Student: The target is a bacterial RidA family protein: MNPSLTPIVLSNTSKKSTFSPAVRVGDLLFISGMTAVNDEHQIVGEDIVEQARFIYQKMDKVLRAAGLGFDSVIETHEYVTTLKDYDKTAEVRREVFNNGPYPAATGVQVAGLVRPGALIEISAIAYAGAEKGLAIAG

The starting nanobody, numbered sequentially, is: EVQLVESGGGVVQPGRSLRLSCAASGFSIIIYSMHWVRQAPGKGLEWIGNIRLFAKTNYNPSLKSLVTISRDDSTNTLYLQMNSLRAEDTAIYYCARFNLVSKSLDYWGKGTLVTVSS

Here is the predicted structure of the unmutated complex.
């Protein structure tokens, strides 16, 4: 049986966008990279910690639209333009993931992000069968 | 510039309800933990509660059944609903912003006075 692709659509999703906020394939949810941009196309947050918090507020909406929560997130990718205070985004992750268990993670500094003013972009993968305390067999 | 302005205080009879507002400017309240704190005459500061990421709330256990904290993201406004007011609820009520990096309340409003009097 081949799983179908189900795009996640939010009420504020731009009709001009060439990508979905997320796509569901079977039990997997692929969440598009997000920057701290609001509906008025303005960056929210003056530092990387503030921008990360806003990104997770946006990601929460996508997860809920898919019937999921952060307990289902199995991997995050972070792309940053600065390392200033990047280590302090760990406090944001502790809040978001309820002090663990944490998803797999990659963090890299890049030359730039597409959105002007963005310091960090975060994408994620969620799994509908994941739960707090889910043991990985073997 | 960061500013927090409380409003909605005044004189109120015991048993009544009151909703306080805290208008924030210079930052977005949804990316901070926002707190309510009060100070009764001649007393120290008493923490009431907070609202944090994903609108999750925590309350002082002694006040939990009497208060509700909420926010309106579109107006950047924090609220404190207080029910069944008593004379001991007479205090100056402050809203404050928690800074996750410094782990402290870094900006405070000037407060709004609530007087519960028969």
């Amino acid at each position: 049986m081949n799983p179908s692709l189900t795009p996640i659509v939010l009420s504020n999703t731009s009709k001009k966008s060439t990508f979905s906020p997320a796509v569901r394939v079977g039990d997997l949810l692929f969440i598009s990279g997000m920057t701290a941009v609001n509906d008025e196309h303005q960056i929210v947050g003056e530092d990387i910690v503030e921008q990360a918090r806003f990104i997770y507020q946006k990601m929460d909406k996508v997860l809920r639209a898919a019937g999921l929560g952060f307990d289902s997130v199995i991997e995050t990718h972070e792309y940053v333009t600065t390392l200033k205070d990047y280590d302090k985004t760990a406090e944001v992750r502790r809040e978001v993931f309820n002090n663990g268990p944490y998803p797999a993670a990659t963090g890299v500094q890049v030359a730039g992000l597409v959105r002007p003013g963005a310091l960090i972009e975060i994408s994620a993968i969620a799994y509908a069968g994941a739960e707090k305390g889910l043991a990985i067999a073997g | 510039e960061v500013q927090l302005v409380e409003s909605g205080g005044g004189v109120v009879q015991p048993g009544r309800s009151l909703r306080l507002s805290c208008a924030a400017s210079g930052f977005s309240i949804i990316i901070y933990s926002m707190h309510w704190v009060r100070q009764a005459p001649g007393k120290g500061l008493e923490w009431i509660g907070n609202i944090r990421l994903f609108a999750k709330t925590n309350y002082n256990p002694s006040l939990k059944s009497l208060v509700t904290i909420s926010r309106d993201d579109s107006t950047n406004t924090l609220y404190l609903q207080m029910n069944s007011l008593r004379a001991e609820d007479t205090a100056i009520y402050y809203c404050a912003r928690f800074n996750l990096v410094s782990k402290s309340l870094d900006y405070w409003g000037k407060g709004t006075l609530v007087t519960v009097s028969s």

Tutor: All structures and binding effects here are computed predictions that experiments would have to confirm.

Student: What does I30N/L100S do?

Tutor: Ile30 in CDR1 touches target Phe54 and Gln57, and Leu100 in CDR3 lies against target Glu91 and Val92. The variant ranks far lower than the start. No reliable pose emerges, and neither change can be singled out.

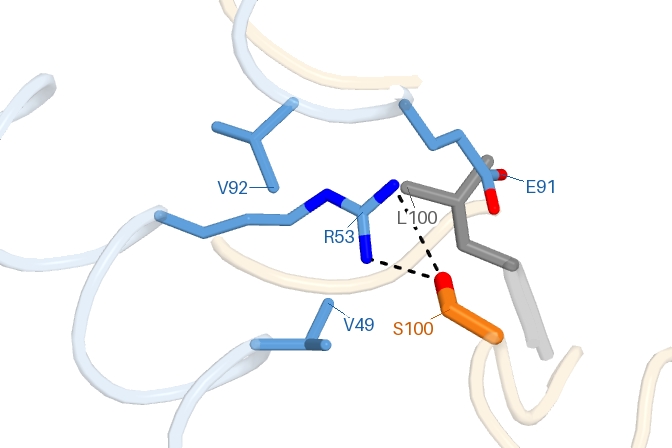
L100S near target Glu91 and Val92, with the old side chain gray, the new one orange and target residues blue. The close-ups each come from a single predicted structure, whose polar contacts are dashed; the text follows the consensus of the predictions, so the two can differ.

Student: What about I30G/K103G?

Tutor: Besides Ile30, this replaces CDR3's Lys103, which forms a salt bridge with target Glu91. It ranks lower. Gly30 keeps the backbone hydrogen bond to target Gln57, but the packing on target Phe54 and the bridge both disappear, and either loss could matter.

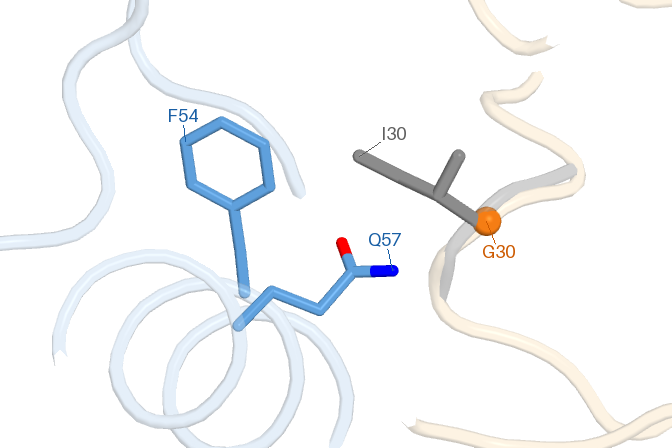
I30G beside target Phe54 and Gln57.

Student: And Y32V/K56S?

Tutor: Tyr32 in CDR1 packs and hydrogen-bonds with target Glu50, while Lys56 in CDR2 grazes target Asn98. The ranking is lower. Val32 only brushes the target and Ser56 has no steady partner, suggesting that these side chains lack reach.

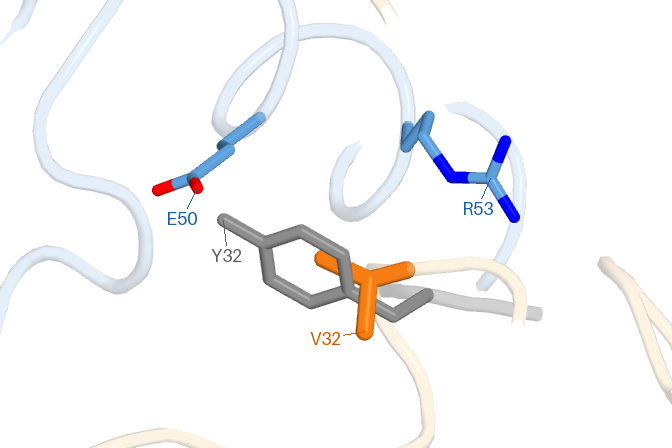
Y32V beside target Glu50 and Arg53.

Student: How does L53H/K103H fare?

Tutor: Leu53 in CDR2 rests against target Arg53, Gln57 and Glu95, and Lys103 pairs with target Glu91. This round ranks lower, with no dependable pose. Histidine, polar and mostly uncharged, may substitute poorly at either position.

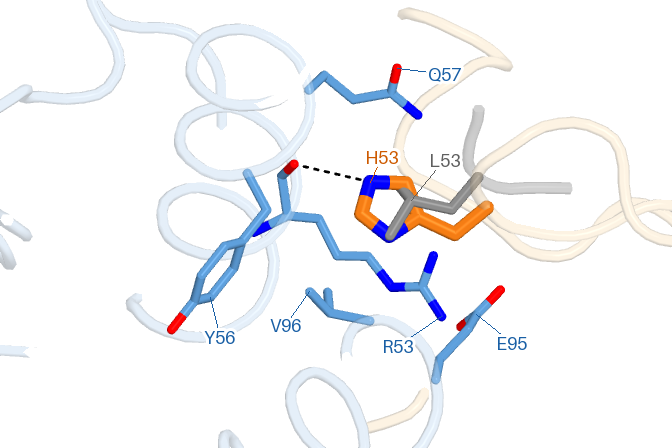
L53H among target Arg53, Gln57 and Glu95.

Student: What happens with F54R/L100R?

Tutor: The binder's Phe54, in CDR2, nestles among target Tyr56, Gln57, Asp60, Phe70 and Val96; Leu100 meets target Glu91 and Val92. The pair ranks far lower. Its placement is uncertain, but burying charge in that partly hydrophobic pocket is plausibly costly.

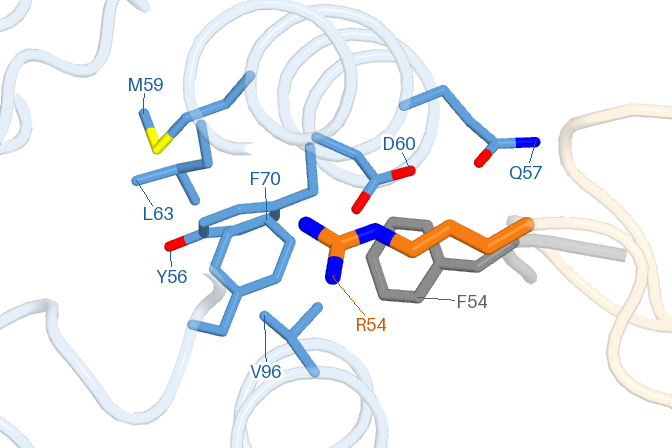
F54R, overlaid on the parent's pose, among target Tyr56, Asp60 and Phe70.

Student: And Y32F/K103E?

Tutor: Tyr32 hydrogen-bonds to target Glu50, and Lys103 bridges to target Glu91. This ranks higher and becomes the parent. Phe32 keeps the packing without the hydroxyl, Glu103 pairs with target Lys88, and the binder's Leu100 and Val101 gain target Val49 and Asp85, respectively, each giving up another contact. CDR3 may sit better, though neither change is isolated.

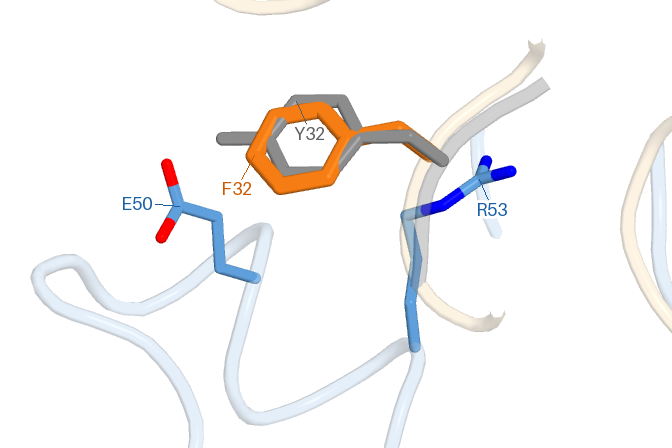
Y32F next to target Glu50 and Arg53.

Student: What does F54S/L100A/E103A do to that parent?

Tutor: The binder's Phe54 fills the pocket, Leu100 touches target Val49 and Glu91, and Glu103 holds the new bridge. The result ranks far lower. No convincing pose remains, probably because so much contact surface goes at once.

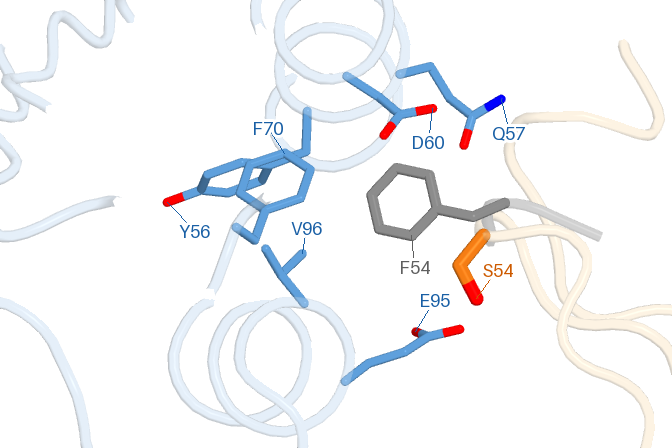
F54S, overlaid on the parent's pose, near target Tyr56, Phe70 and Val96.

Student: How about I31Q/F32I?

Tutor: Ile31 in CDR1 contacts target Val44, Glu50, Arg53 and Phe54, and Phe32 leans on the same glutamate. These changes rank far lower and leave the pose unresolved. Added polarity at 31 or the missing ring at 32 may spoil the loop's fit.

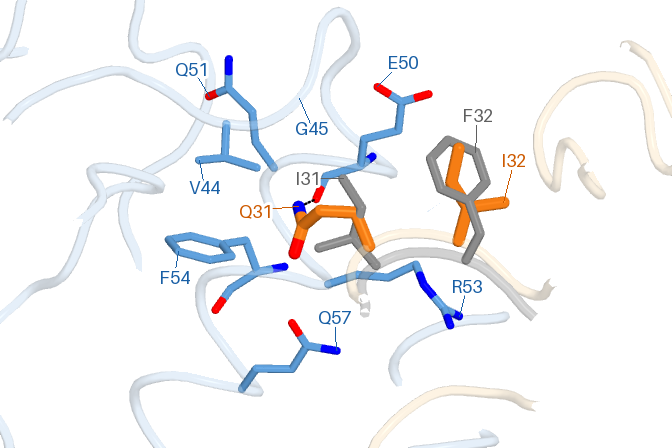
I31Q/F32I near target Val44, Glu50 and Phe54.

Student: And R52F/L53D/F54A, all in CDR2?

Tutor: The binder's Arg52 and Leu53 both touch target Glu95, and its Phe54 occupies the pocket. This variant ranks far lower, without a trustworthy pose. Emptying the pocket and placing an acid near target Glu95 are both plausible causes.

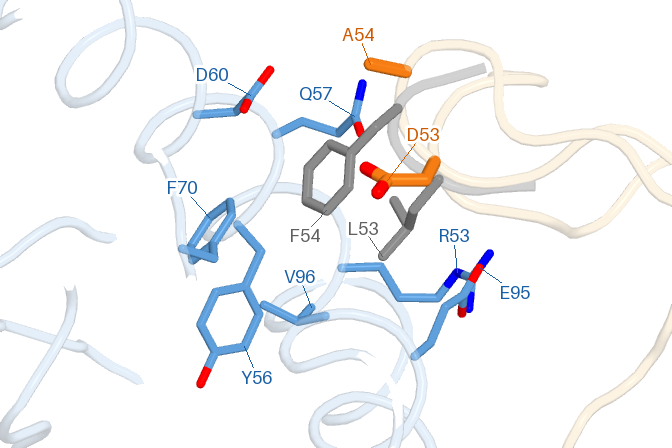
L53D/F54A, overlaid on the parent's pose, near target Arg53, Phe70 and Glu95.

Student: What comes of S33R/F54L?

Tutor: Ser33 in CDR1 grazes target Arg53, while the binder's Phe54 sits in the pocket. The design ranks lower. Arg33 gains salt bridges to target Glu91 and Glu95, but Leu54 misses target Tyr56 and Val96, and Leu53 loses its backbone bond to target Glu95. The new bridges apparently do not compensate.

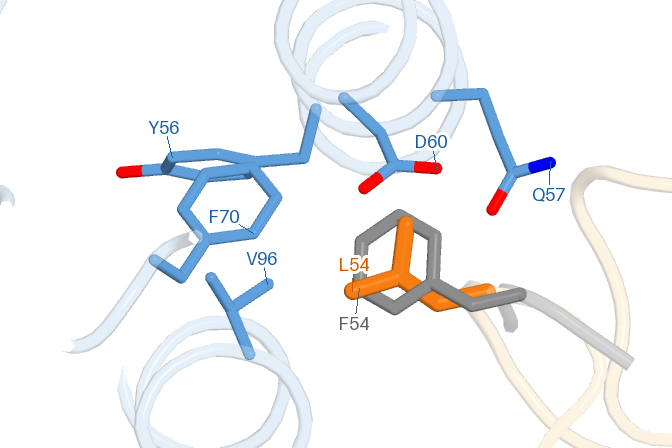
F54L among target Tyr56, Phe70 and Val96.

Student: And F32L/L53I/K56D?

Tutor: Phe32 meets target Glu50, Leu53 meets target Arg53, Gln57 and Glu95, and Lys56 hydrogen-bonds to target Asn98 in this parent. The combination ranks far lower. Leu32 and Ile53 keep those partners, while Asp56 loses its bond and Ile31 its packing on target Arg53. These modest differences do not fully explain the drop.

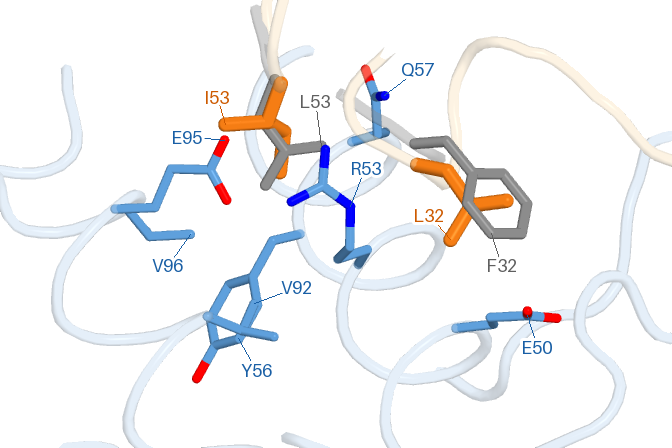
F32L/L53I near target Glu50, Arg53 and Glu95.

Student: Where does S28D/S33R/L53I land?

Tutor: In CDR1, Ser28 brushes target Val44 and Ser33 target Arg53; Leu53's backbone bonds to target Glu95. It ranks lower than the parent. Asp28 stays peripheral, Ile53 loses that bond, and Arg33 bridges to target Glu91 and Glu95 but approaches target Arg53, where repulsion may offset the gain.

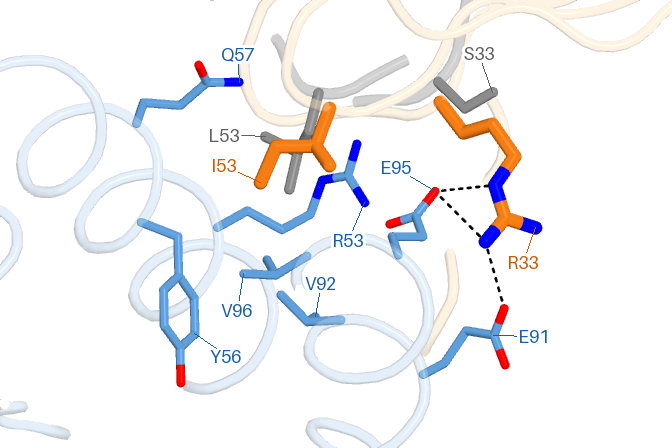
S33R/L53I near target Arg53, Glu91 and Glu95.

Student: What about I31P/L53D/F54L?

Tutor: All three original residues pack against the target, with backbone bonds to its Arg53, Glu95 and Gln57, respectively. The ranking is far lower, and no pose is credible. Proline could distort CDR1, while the other changes may weaken CDR2's packing.

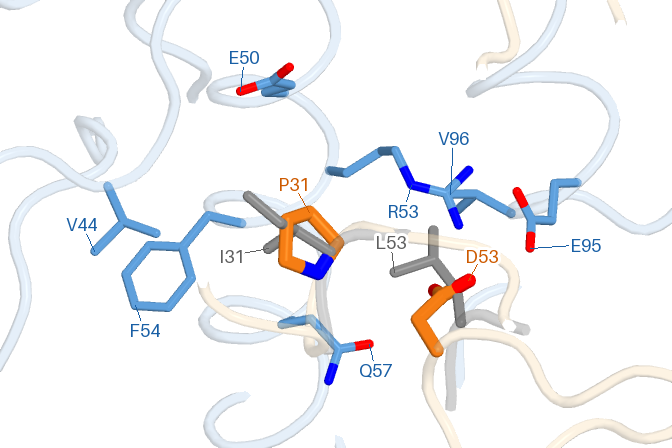
I31P/L53D, overlaid on the parent's pose, near target Arg53, Phe54 and Glu95.

Student: And I31V/S33I/K56R?

Tutor: Ile31 spans target Val44, Glu50, Arg53 and Phe54, Ser33 skims target Arg53, and Lys56 bonds to target Asn98. This ranks higher and is carried forward as the parent. Val31 packs less widely and Ile33 hardly touches, but Arg56 keeps the Asn98 bond and adds one to target Glu95's backbone. That bond may help, though the three changes cannot be separated.

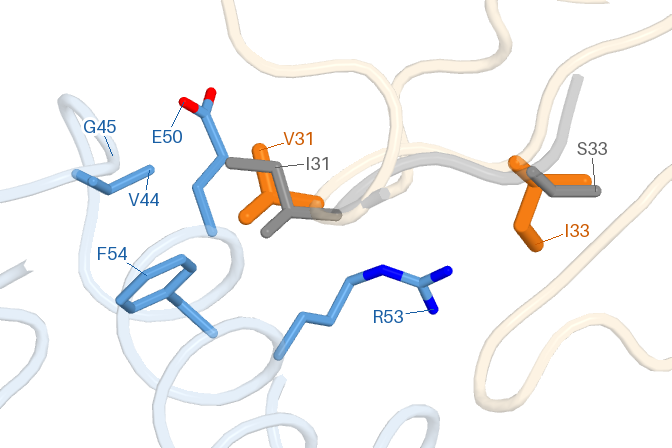
I31V/S33I near target Glu50, Arg53 and Phe54.

Student: How does S28D/F98Y/L100S compare?

Tutor: Ser28 grazes target Val44, CDR3's Phe98 has no steady contact, and Leu100 lies on target Val49 and Glu91. It ranks about level, so the parent stays. Asp28 now packs against target Val44, Tyr98 brushes target Glu91, and Ser100 hydrogen-bonds to target Arg53 and Glu91. Polar bonds may make up for leucine's bulk here.

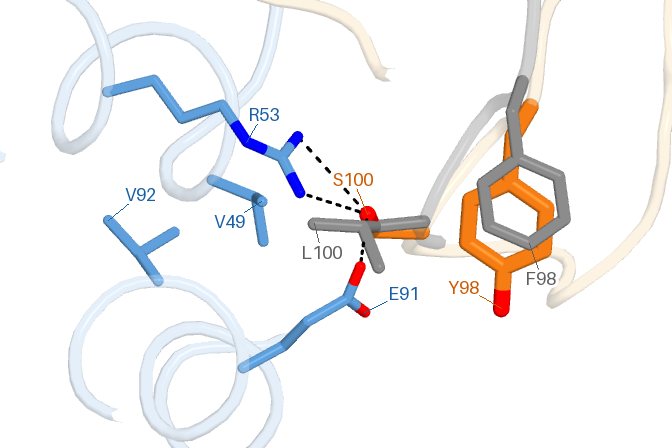
F98Y/L100S near target Val49, Arg53 and Glu91.

Student: What follows from I30F/F32D/L100Y?

Tutor: Ile30 touches target Phe54, Phe32 target Glu50, and Leu100 target Val49 and Glu91. The variant ranks lower. Phe30 spreads further and Tyr100 keeps both partners, but Asp32 sits near negatively charged target Glu50, and Glu103 loses its bridge. These electrostatic costs may outweigh the contacts gained.

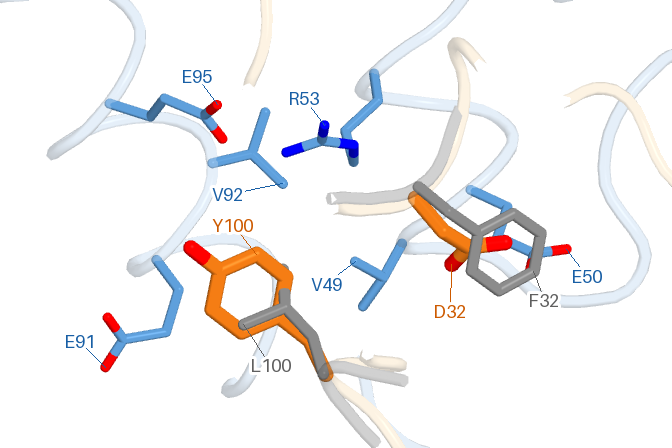
F32D/L100Y near target Val49, Glu50 and Glu91.

Student: And F54Y/L100V/V101T?

Tutor: The binder's Phe54 fills the pocket, while Leu100 and Val101 together cover target Val49, Asp85, Lys88 and Glu91. This round ranks far lower, with no reliable placement. The pocket may not accommodate tyrosine's hydroxyl, although the CDR3 changes could also be responsible.

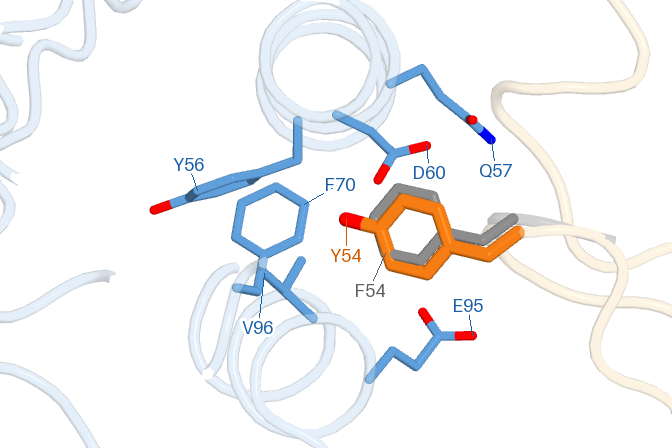
F54Y among target Tyr56, Asp60 and Phe70.

Student: What does V31L/L53N give?

Tutor: Val31 rests on target Glu50 and Phe54, and Leu53 on target Arg53, Gln57 and Glu95. It ranks far lower. Leu31 adds contact with target Val44, while Asn53 hydrogen-bonds to target Gln57 and Glu95 but stops packing against target Arg53 and Gln57. Hydrogen bonds may be a poor trade for nonpolar contact here.

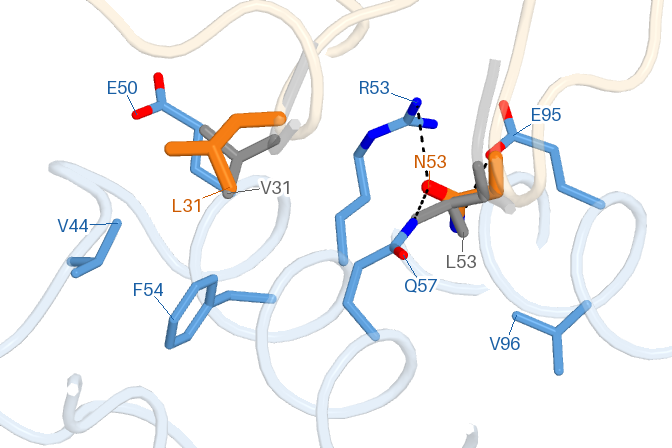
V31L/L53N near target Val44, Arg53, Gln57 and Glu95.

Student: Which design is best overall?

Tutor: The one combining Y32F/K103E with I31V/S33I/K56R ranks far higher than the start, with a moderately confident predicted interface: EVQLVESGGGVVQPGRSLRLSCAASGFSIIVFIMHWVRQAPGKGLEWIGNIRLFARTNYNPSLKSLVTISRDDSTNTLYLQMNSLRAEDTAIYYCARFNLVSESLDYWGKGTLVTVSS

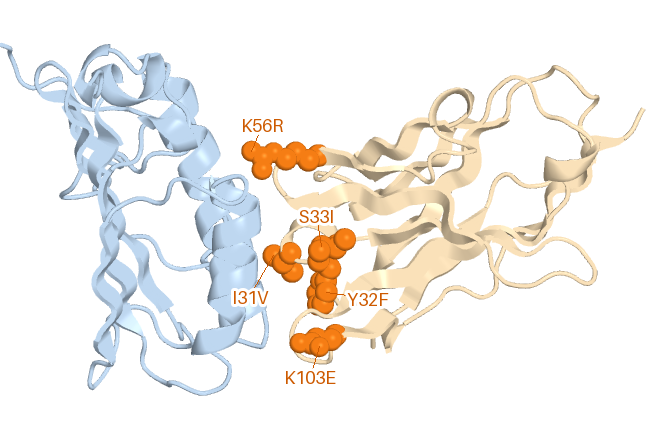
The final complex, with the target pale blue, the binder pale orange and side chains that differ from the start as orange spheres.

Student: So what does this target want from a binder?

Tutor: The predictions favor nonpolar packing on its helices, bordered by well-placed polar groups. In CDR2, that means Phe54 in the pocket by target Tyr56, Phe70 and Val96, Leu53 alongside, and Arg56 reaching target Glu95 and Asn98. In CDR1, they favor Ile30 and Val31 against target Phe54, with Phe32 on target Glu50. In CDR3, Leu100 and Val101 cover target Val49 and Glu103 pairs with target Lys88, although serine at 100 is tolerated in one combination.

Because the changes come in groups, individual preferences are inferences. Still, the predictions argue against replacing the binder's Leu53 or Phe54, giving up the ring at 32, placing an acid beside target Glu50, or trading packing for extra salt bridges.